Design review: an antibody Fv against asparagine synthetase

The starting design was an antibody Fv seated mainly on the β-strands of a gammaproteobacterial asparagine synthetase, or possibly one domain of it. Every structure and binding outcome here came from computation rather than experiment.

Target: MSRVHYFLIPFLIQLAACQTLGEHTRAESLENILRSYEASIRWTSGQQAYNFLPPDHKDKEYKPVSKNIRVTHYEVVQGPTMLGEDKAIQTAVIQYVLQDSQILKEIIDKQEWRYDEEGEVWHLYSPVPTFN

Starting design: VH: QVQLQQSGADLVRPGASVKLSCTASGFTFDDLLLHWVKQRPEQGLEWIGRIVPDLGITKYAPKFQDKATLTADTSSNTAYLQLSSLTSEDTAVYYCGRLPGDPSWGQGTTLTVSS VL: DIVMTQSQKLMSTSVGDRVSITCKASQIIDDKVAWYQQKPGQSPKPLIYLASYRHTGVPDRFTGSGSGTDFTLTINNVQSDDLADYFCLQWGIPPVTFGAGTKLELK

Predicted starting complex, target first:
């Protein structure tokens, strides 16, 4: 029965390689989406950050961003940390100014990200920060 | 009115450790970074590090990673700077504060390390 | 680490003058540059942040400018109360680094 053993060995190697490549691609997808999220916070004052929410959350959680707000700093202070294969957490510091008063403000953004297997995309499951 | 009140001046011997405090009044340590800065009379200002008080997340300047420990107790609205293995190089004024932002820095704590 | 260089350690001026204090970064940096004022026995006080934004309560005779590597604090119509040490700093790229300071004094 050595033939059965040889067929199983190549098949198991291929499965392990596919799983390893999937995990690597998922981690790269996370890095890419976190970079895009940072850009949405920094350059749109969070207006485009709502595009990262799950589709069924976007309309319910949307809040217009005031033109009086300018985001000036985004810094990851912890993470991203994978929790299993499909969840990640990250903490960022966001600084912004109220343009009419030139007051500098700061908030801590505690982010939760979840991987959508069907869509092969990460979504934001924590609130988009509001700047007031 | 948000203010930071720092602990009083301290005189310590080389080799000892010291724990300096910084207490918030008029606010809680939510959603902010708190920074610690060292100032020596002729050598200017040096950033020690920062802490997110409610999460305990820290970042240190490389030269202070083995010297300083930042902690916070949100129930007392107090942050701490612990300095270990003190030498004369640690004689300085130590400030806590936002960088930049309000509230401005506390009044400073003078530490003297003398044999 | 980013070195912030204030080439003038001491500047002498007269009341009513215009003074420019310079700060040069060792590499191109974002606008996360601030200016602080310190008088003897006092903690540093913020003047300018984001290169050009005036902190609340700071008189408009203090202006900040610059980009890239070259940043300037300008004091118009110098008052006797403006005699102090002035530091630049950057907080955009850790670690936070400070200029050595420029002392402003009367002639």

Numbering is sequential along each chain. H: and L: mark the antibody's heavy and light chains, and unprefixed residues are the target's.

The heavy chain covered Val77, Val93, Leu104 and Ile108, with salt bridges from H:Arg50 to Glu75, H:Asp54 to Lys110 and H:Arg98 to Glu106. The light chain lay across Arg70, Thr72, His73, Gln95, Val97, Gln102 and Leu104.

1. H:Val52Ile lengthened a CDR-H2 side chain that rested against Ile108. One would expect this variant to bind about as tightly as the starting design. Isoleucine kept that contact, while a backbone hydrogen bond from H:Leu33 to Glu106 disappeared. Either branched hydrophobic residue seemed to suit the site, and the mutation was set aside.

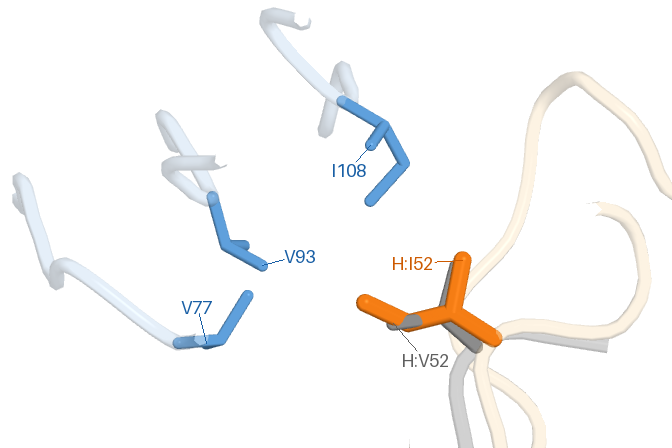
H:Val52Ile beside Val77, Val93 and Ile108, with the old side chain gray, the new one orange and target residues blue. These views use one predicted model apiece and draw its polar contacts as dashes; the discussion ignores those that don't recur across predictions.

2. H:Asp31Asn/H:Val52Ile/H:Pro100Val/H:Gly101Glu changed all three heavy-chain loops. H:Asp31 had lain against Ile107, H:Val52 against Ile108 and H:Pro100 against Leu104, which H:Gly101 only grazed. The combination was a predicted gain for binding and became the best design so far.

H:Val100 reached Gln95, Leu104 and Glu106, while H:Glu101 formed a salt bridge with Lys105 and a hydrogen bond to the Glu106 backbone. H:Ile52 stayed on Ile108, H:Asn31 made only glancing contacts, and L:Leu50 gained Leu104. The H:Asp54 and H:Arg98 salt bridges and the H:Leu33 hydrogen bond were lost. The fuller CDR-H3 contact plausibly outweighed these losses, though no single mutation could be credited.

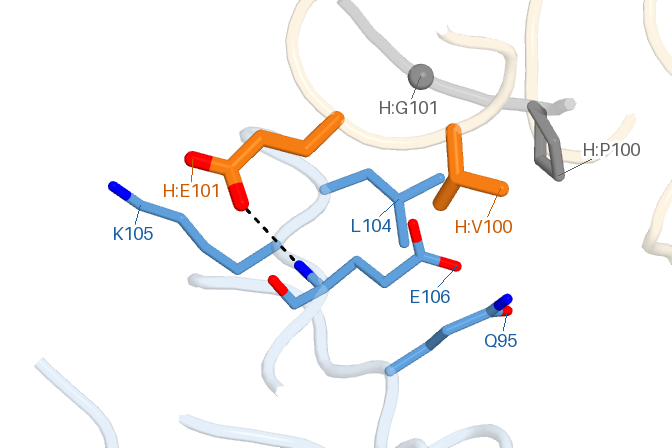
H:Pro100Val and H:Gly101Glu with Gln95, Leu104, Lys105 and Glu106.

3. L:Asp31Glu/L:Gly92Lys altered a CDR-L1 residue that just brushed Arg70 and a CDR-L3 residue that just brushed His73. With this pair, predicted binding improved, and both mutations were carried forward. L:Glu31 formed a salt bridge with Arg70, whereas L:Lys92 remained peripheral. Glutamate's extra methylene probably brought the charge within reach, although neither mutation was tried alone.

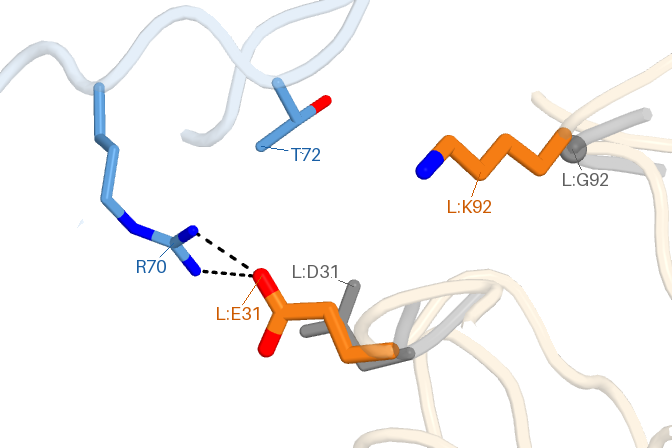
L:Asp31Glu and L:Gly92Lys with Arg70 and Thr72.

4. H:Leu32Val shortened a CDR-H1 residue at the fringe of Ile108. The computed verdict was that it made little difference, and leucine stayed. Valine was equally marginal, suggesting that this side chain contributed little. Neighbouring H:Asn31 gained a hydrogen bond to the Ile108 backbone without evident benefit.

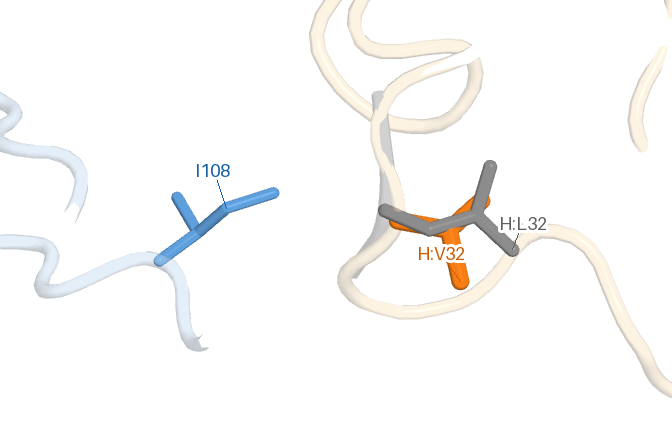
H:Leu32Val near Ile108.

5. L:Ile29Val trimmed a CDR-L1 residue that had no lasting contact with the target. The model indicated that it left the interface intact, and it was not adopted. Valine also stayed clear of the target, which likely explained the indifference.

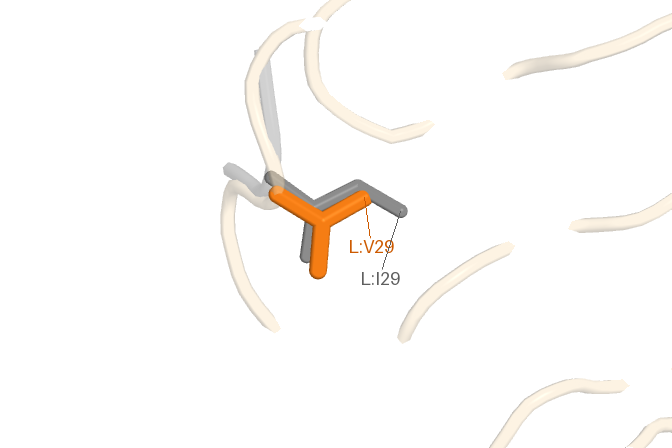
L:Ile29Val, with no target residue near enough to draw.

6. H:Glu101Lys/L:Trp91Thr reversed the charge paired with Lys105 and removed the indole that hydrogen-bonded to Gln95. One would expect this variant to bind more weakly than the best design so far, and it was dropped. H:Lys101 lost both the salt bridge and the bond to the Glu106 backbone, L:Thr91 merely skimmed His73, and L:Leu50 moved from Leu104 to Thr72. A positive charge near Lys105 and a side chain too short for Gln95 were both plausible causes.

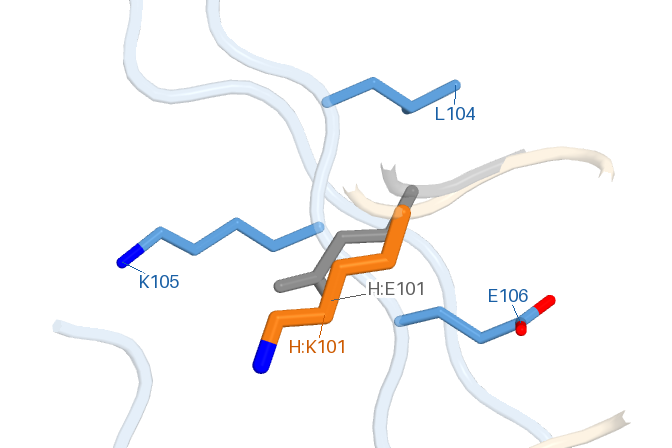
H:Glu101Lys with Leu104, Lys105 and Glu106.

7. H:Leu55Asp/L:Trp91Tyr replaced a CDR-H2 leucine lying against Lys110, along with the same Gln95-bonded tryptophan. The pair was a predicted loss for binding and was discarded. H:Asp55 gained a salt bridge with Lys110, but L:Tyr91 made only faint contact with Gln95 and Leu104. An exposed ion pair may have been poor compensation for the leucine's packing or the indole's hydrogen bond. Both tryptophan replacements had lost that bond, but each came with another mutation.

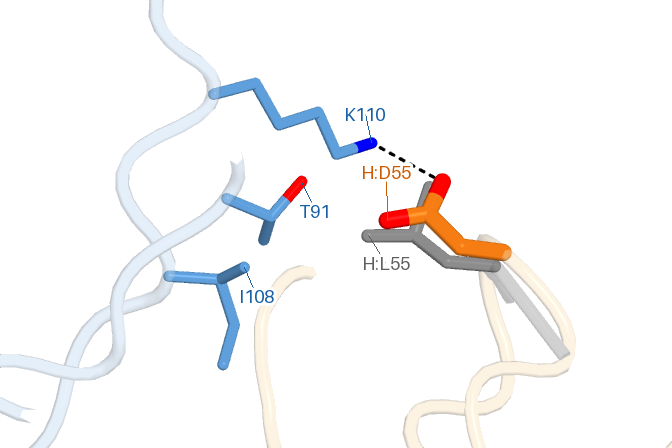
H:Leu55Asp with Thr91, Ile108 and Lys110.

8. L:Tyr49Ile changed a framework residue that touched Leu104 and hydrogen-bonded to the Gln102 backbone. On this change, modelled binding improved, giving a new best design so far. Isoleucine kept the Leu104 contact and gave up the hydrogen bond. A compact aliphatic group may have fitted the leucine better, but the contacts alone did not explain the gain.

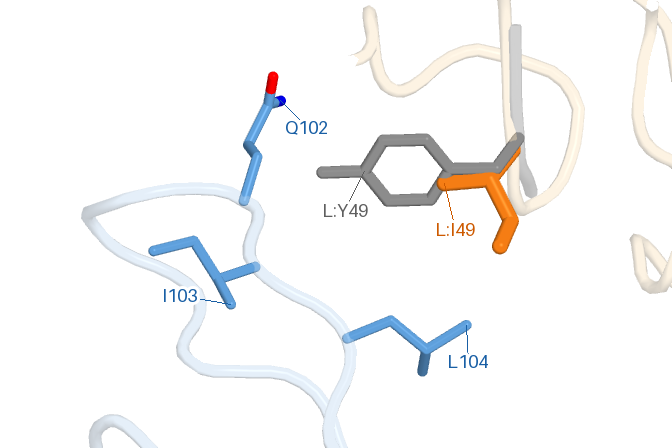
L:Tyr49Ile with Gln102, Ile103 and Leu104.

9. H:Leu33Asp/H:Val100Arg put charges at two central positions. H:Leu33 had contacted Val93, Glu106 and Ile108, and H:Val100 had contacted Gln95, Leu104 and Glu106. The computed verdict was severely detrimental, and the variant was rejected. It could not be reliably placed on the target, so its contacts were unknown. Burying charges against Val93, Leu104 and Ile108 would probably be costly, but either mutation could have been responsible.

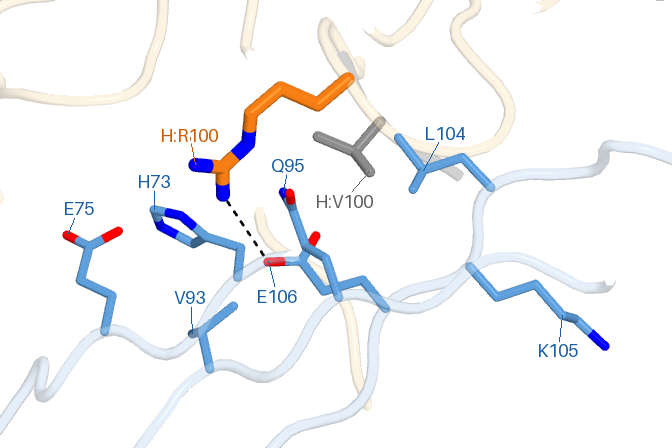
H:Val100Arg with surrounding residues including Gln95, Leu104 and Glu106.

10. L:His55Asn changed a CDR-L2 residue that stood away from the target. The model suggested essentially unchanged binding, and histidine was retained. Asparagine found no persistent partner either, as would fit a position outside the interface.

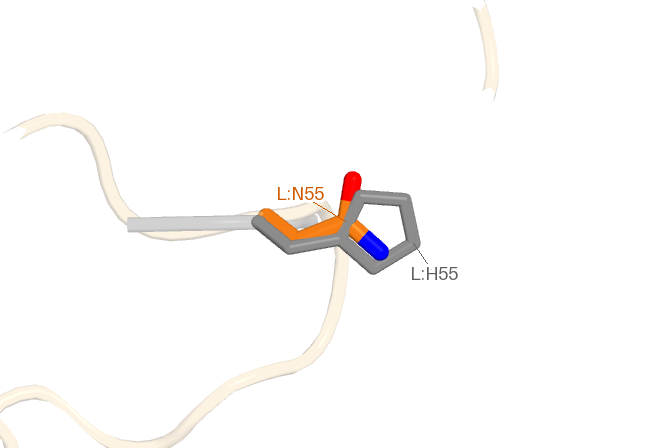
L:His55Asn, with no target residue within drawing range.

11. H:Leu33Phe/H:Arg50Phe/H:Ile52Trp/H:Ile57Val introduced three aromatic residues and shortened an isoleucine. H:Leu33 and H:Ile52 had shared Ile108, H:Arg50 had paired with Glu75, and H:Ile57 had covered Val77, Gln78 and Thr91. One would expect far weaker binding from this variant, which was not kept. No trustworthy binding geometry emerged. Crowding by the rings and removal of the Glu75 partner were reasonable suspects that could not be separated.

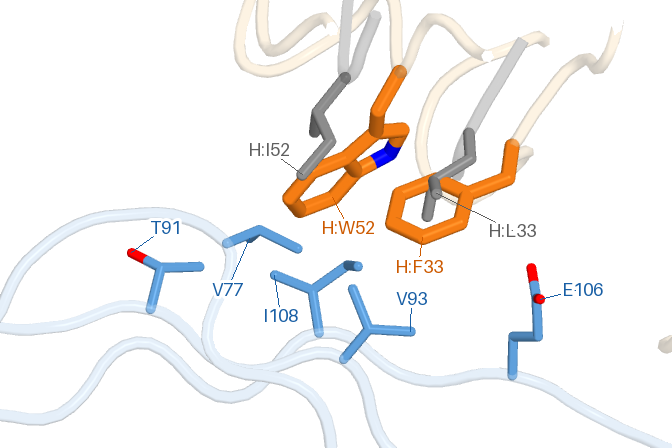
H:Leu33Phe and H:Ile52Trp with Val77, Thr91, Val93, Glu106 and Ile108.

12. L:Lys32Leu removed a CDR-L1 charge close to the like-charged Arg42. The lysine also lay against His73 and hydrogen-bonded to it and to the Thr72 backbone. The mutation was a predicted loss for binding, so lysine stayed. Leucine still touched His73 but could make neither bond, and L:Trp91 lost its Leu104 contact. The lysine's hydrogen bonds apparently outweighed any repulsion, and a new bond from L:Tyr53 to Arg70 did not make up for them.

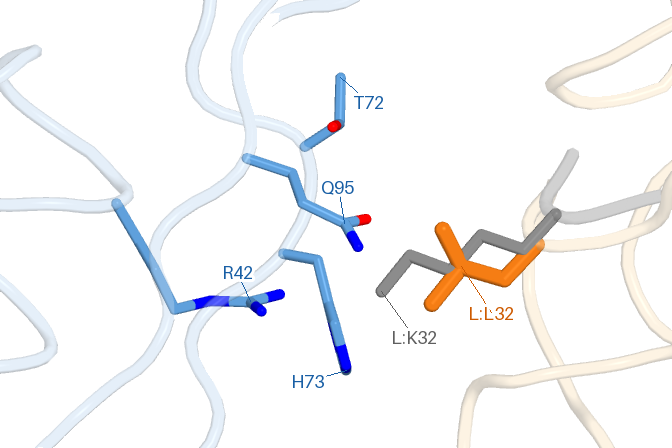
L:Lys32Leu with Arg42, Thr72, His73 and Gln95.

13. H:Ile57Lys placed a charge on the CDR-H2 residue spanning Val77, Gln78 and Thr91. Here, predicted binding suffered badly, and the mutation was dropped. Lysine kept only Gln78, although H:Ile52 picked up Val77. The valine and the threonine methyl group probably needed a branched, nonpolar cover that a flexible, charged side chain could not supply.

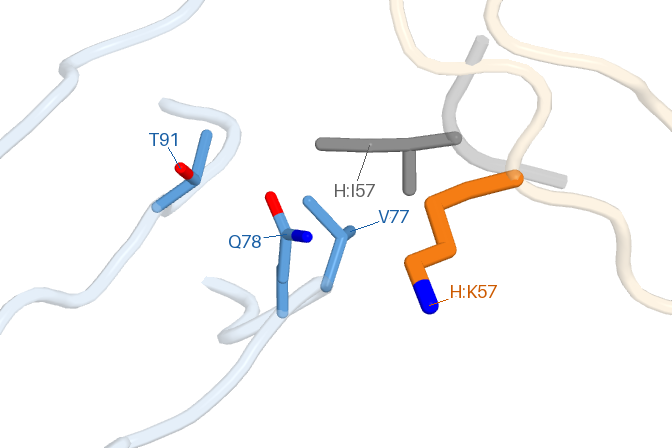
H:Ile57Lys with Val77, Gln78 and Thr91.

14. L:Lys32Leu/L:Ile49Tyr removed the lysine bonded to Thr72 and His73 and restored the original tyrosine beside Leu104. The modelled verdict was strongly detrimental, and neither mutation was kept. L:Tyr49 regained its bond to the Gln102 backbone, but L:Leu32 again lacked the lysine's bonds. In CDR-H3, H:Val100 lost Glu106, and H:Glu101 lost its Lys105 salt bridge and lay near the like-charged Glu106. The drop exceeded that for L:Lys32Leu alone, consistent with a preference for isoleucine at L:49.

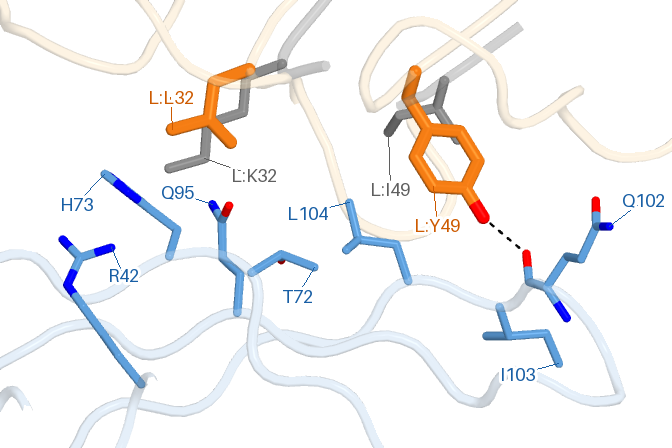
L:Lys32Leu and L:Ile49Tyr with nearby residues including Thr72, His73, Gln102 and Leu104.

15. L:Lys32Leu/L:Tyr53Thr combined the same lysine replacement with shortening of a CDR-L2 residue that lay over Val97 and Gln102. The model indicated a weakened interface, and the variant was discarded. L:Leu32 now rested on Thr72, while L:Thr53 hydrogen-bonded to Gln102 but left Val97. H:Lys59 gained a salt bridge with Glu75, and H:Glu101 traded its Lys105 and Glu106 bonds for a backbone bond to Leu104. Losing the lysine could have accounted for the decline, leaving the threonine's effect uncertain.

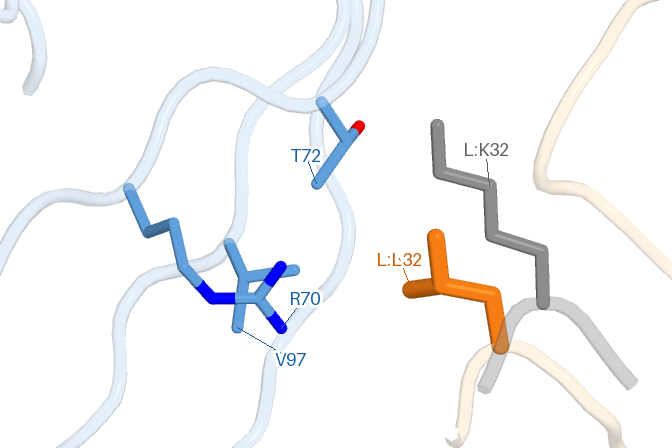
L:Lys32Leu with Arg70, Thr72 and Val97, the old binder overlaid on the new pose.

Variant 8 was the best overall, with a confidently modelled interface and far better predicted binding than the start. It carried H:Asp31Asn/H:Val52Ile/H:Pro100Val/H:Gly101Glu and L:Asp31Glu/L:Tyr49Ile/L:Gly92Lys.

Final design: VH: QVQLQQSGADLVRPGASVKLSCTASGFTFDNLLLHWVKQRPEQGLEWIGRIIPDLGITKYAPKFQDKATLTADTSSNTAYLQLSSLTSEDTAVYYCGRLVEDPSWGQGTTLTVSS VL: DIVMTQSQKLMSTSVGDRVSITCKASQIIDEKVAWYQQKPGQSPKPLIILASYRHTGVPDRFTGSGSGTDFTLTINNVQSDDLADYFCLQWKIPPVTFGAGTKLELK

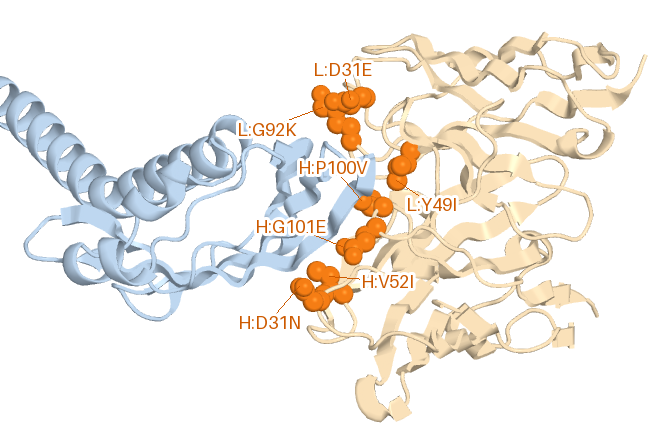
The final complex, with the target pale blue, the binder pale orange and side chains that differ from the start as orange spheres.

The predictions favored medium-sized aliphatic residues over the target's nonpolar strand surface: H:Leu33 and isoleucine or valine at H:52 around Val93 and Ile108, H:Ile57 over Val77 and Thr91, and H:Val100 and L:Ile49 on Leu104. Around these, they favored polar groups long enough to reach their partners: L:Lys32 for Thr72 and His73, L:Trp91 for Gln95, H:Arg50 for Glu75, L:Glu31 for Arg70 and H:Glu101 for Lys105. Only L:Lys32, L:Ile49 and H:Ile57 had their advantage shown by single mutations, while conservative changes at H:32, L:29 and L:55 mattered little.

The predictions argued against a charge at H:57 and against giving up the hydrogen bonds of L:Lys32 to avoid Arg42. Less certainly, they discouraged charges or large rings in the heavy chain's nonpolar centre, a positive charge at H:101, and replacing L:Trp91.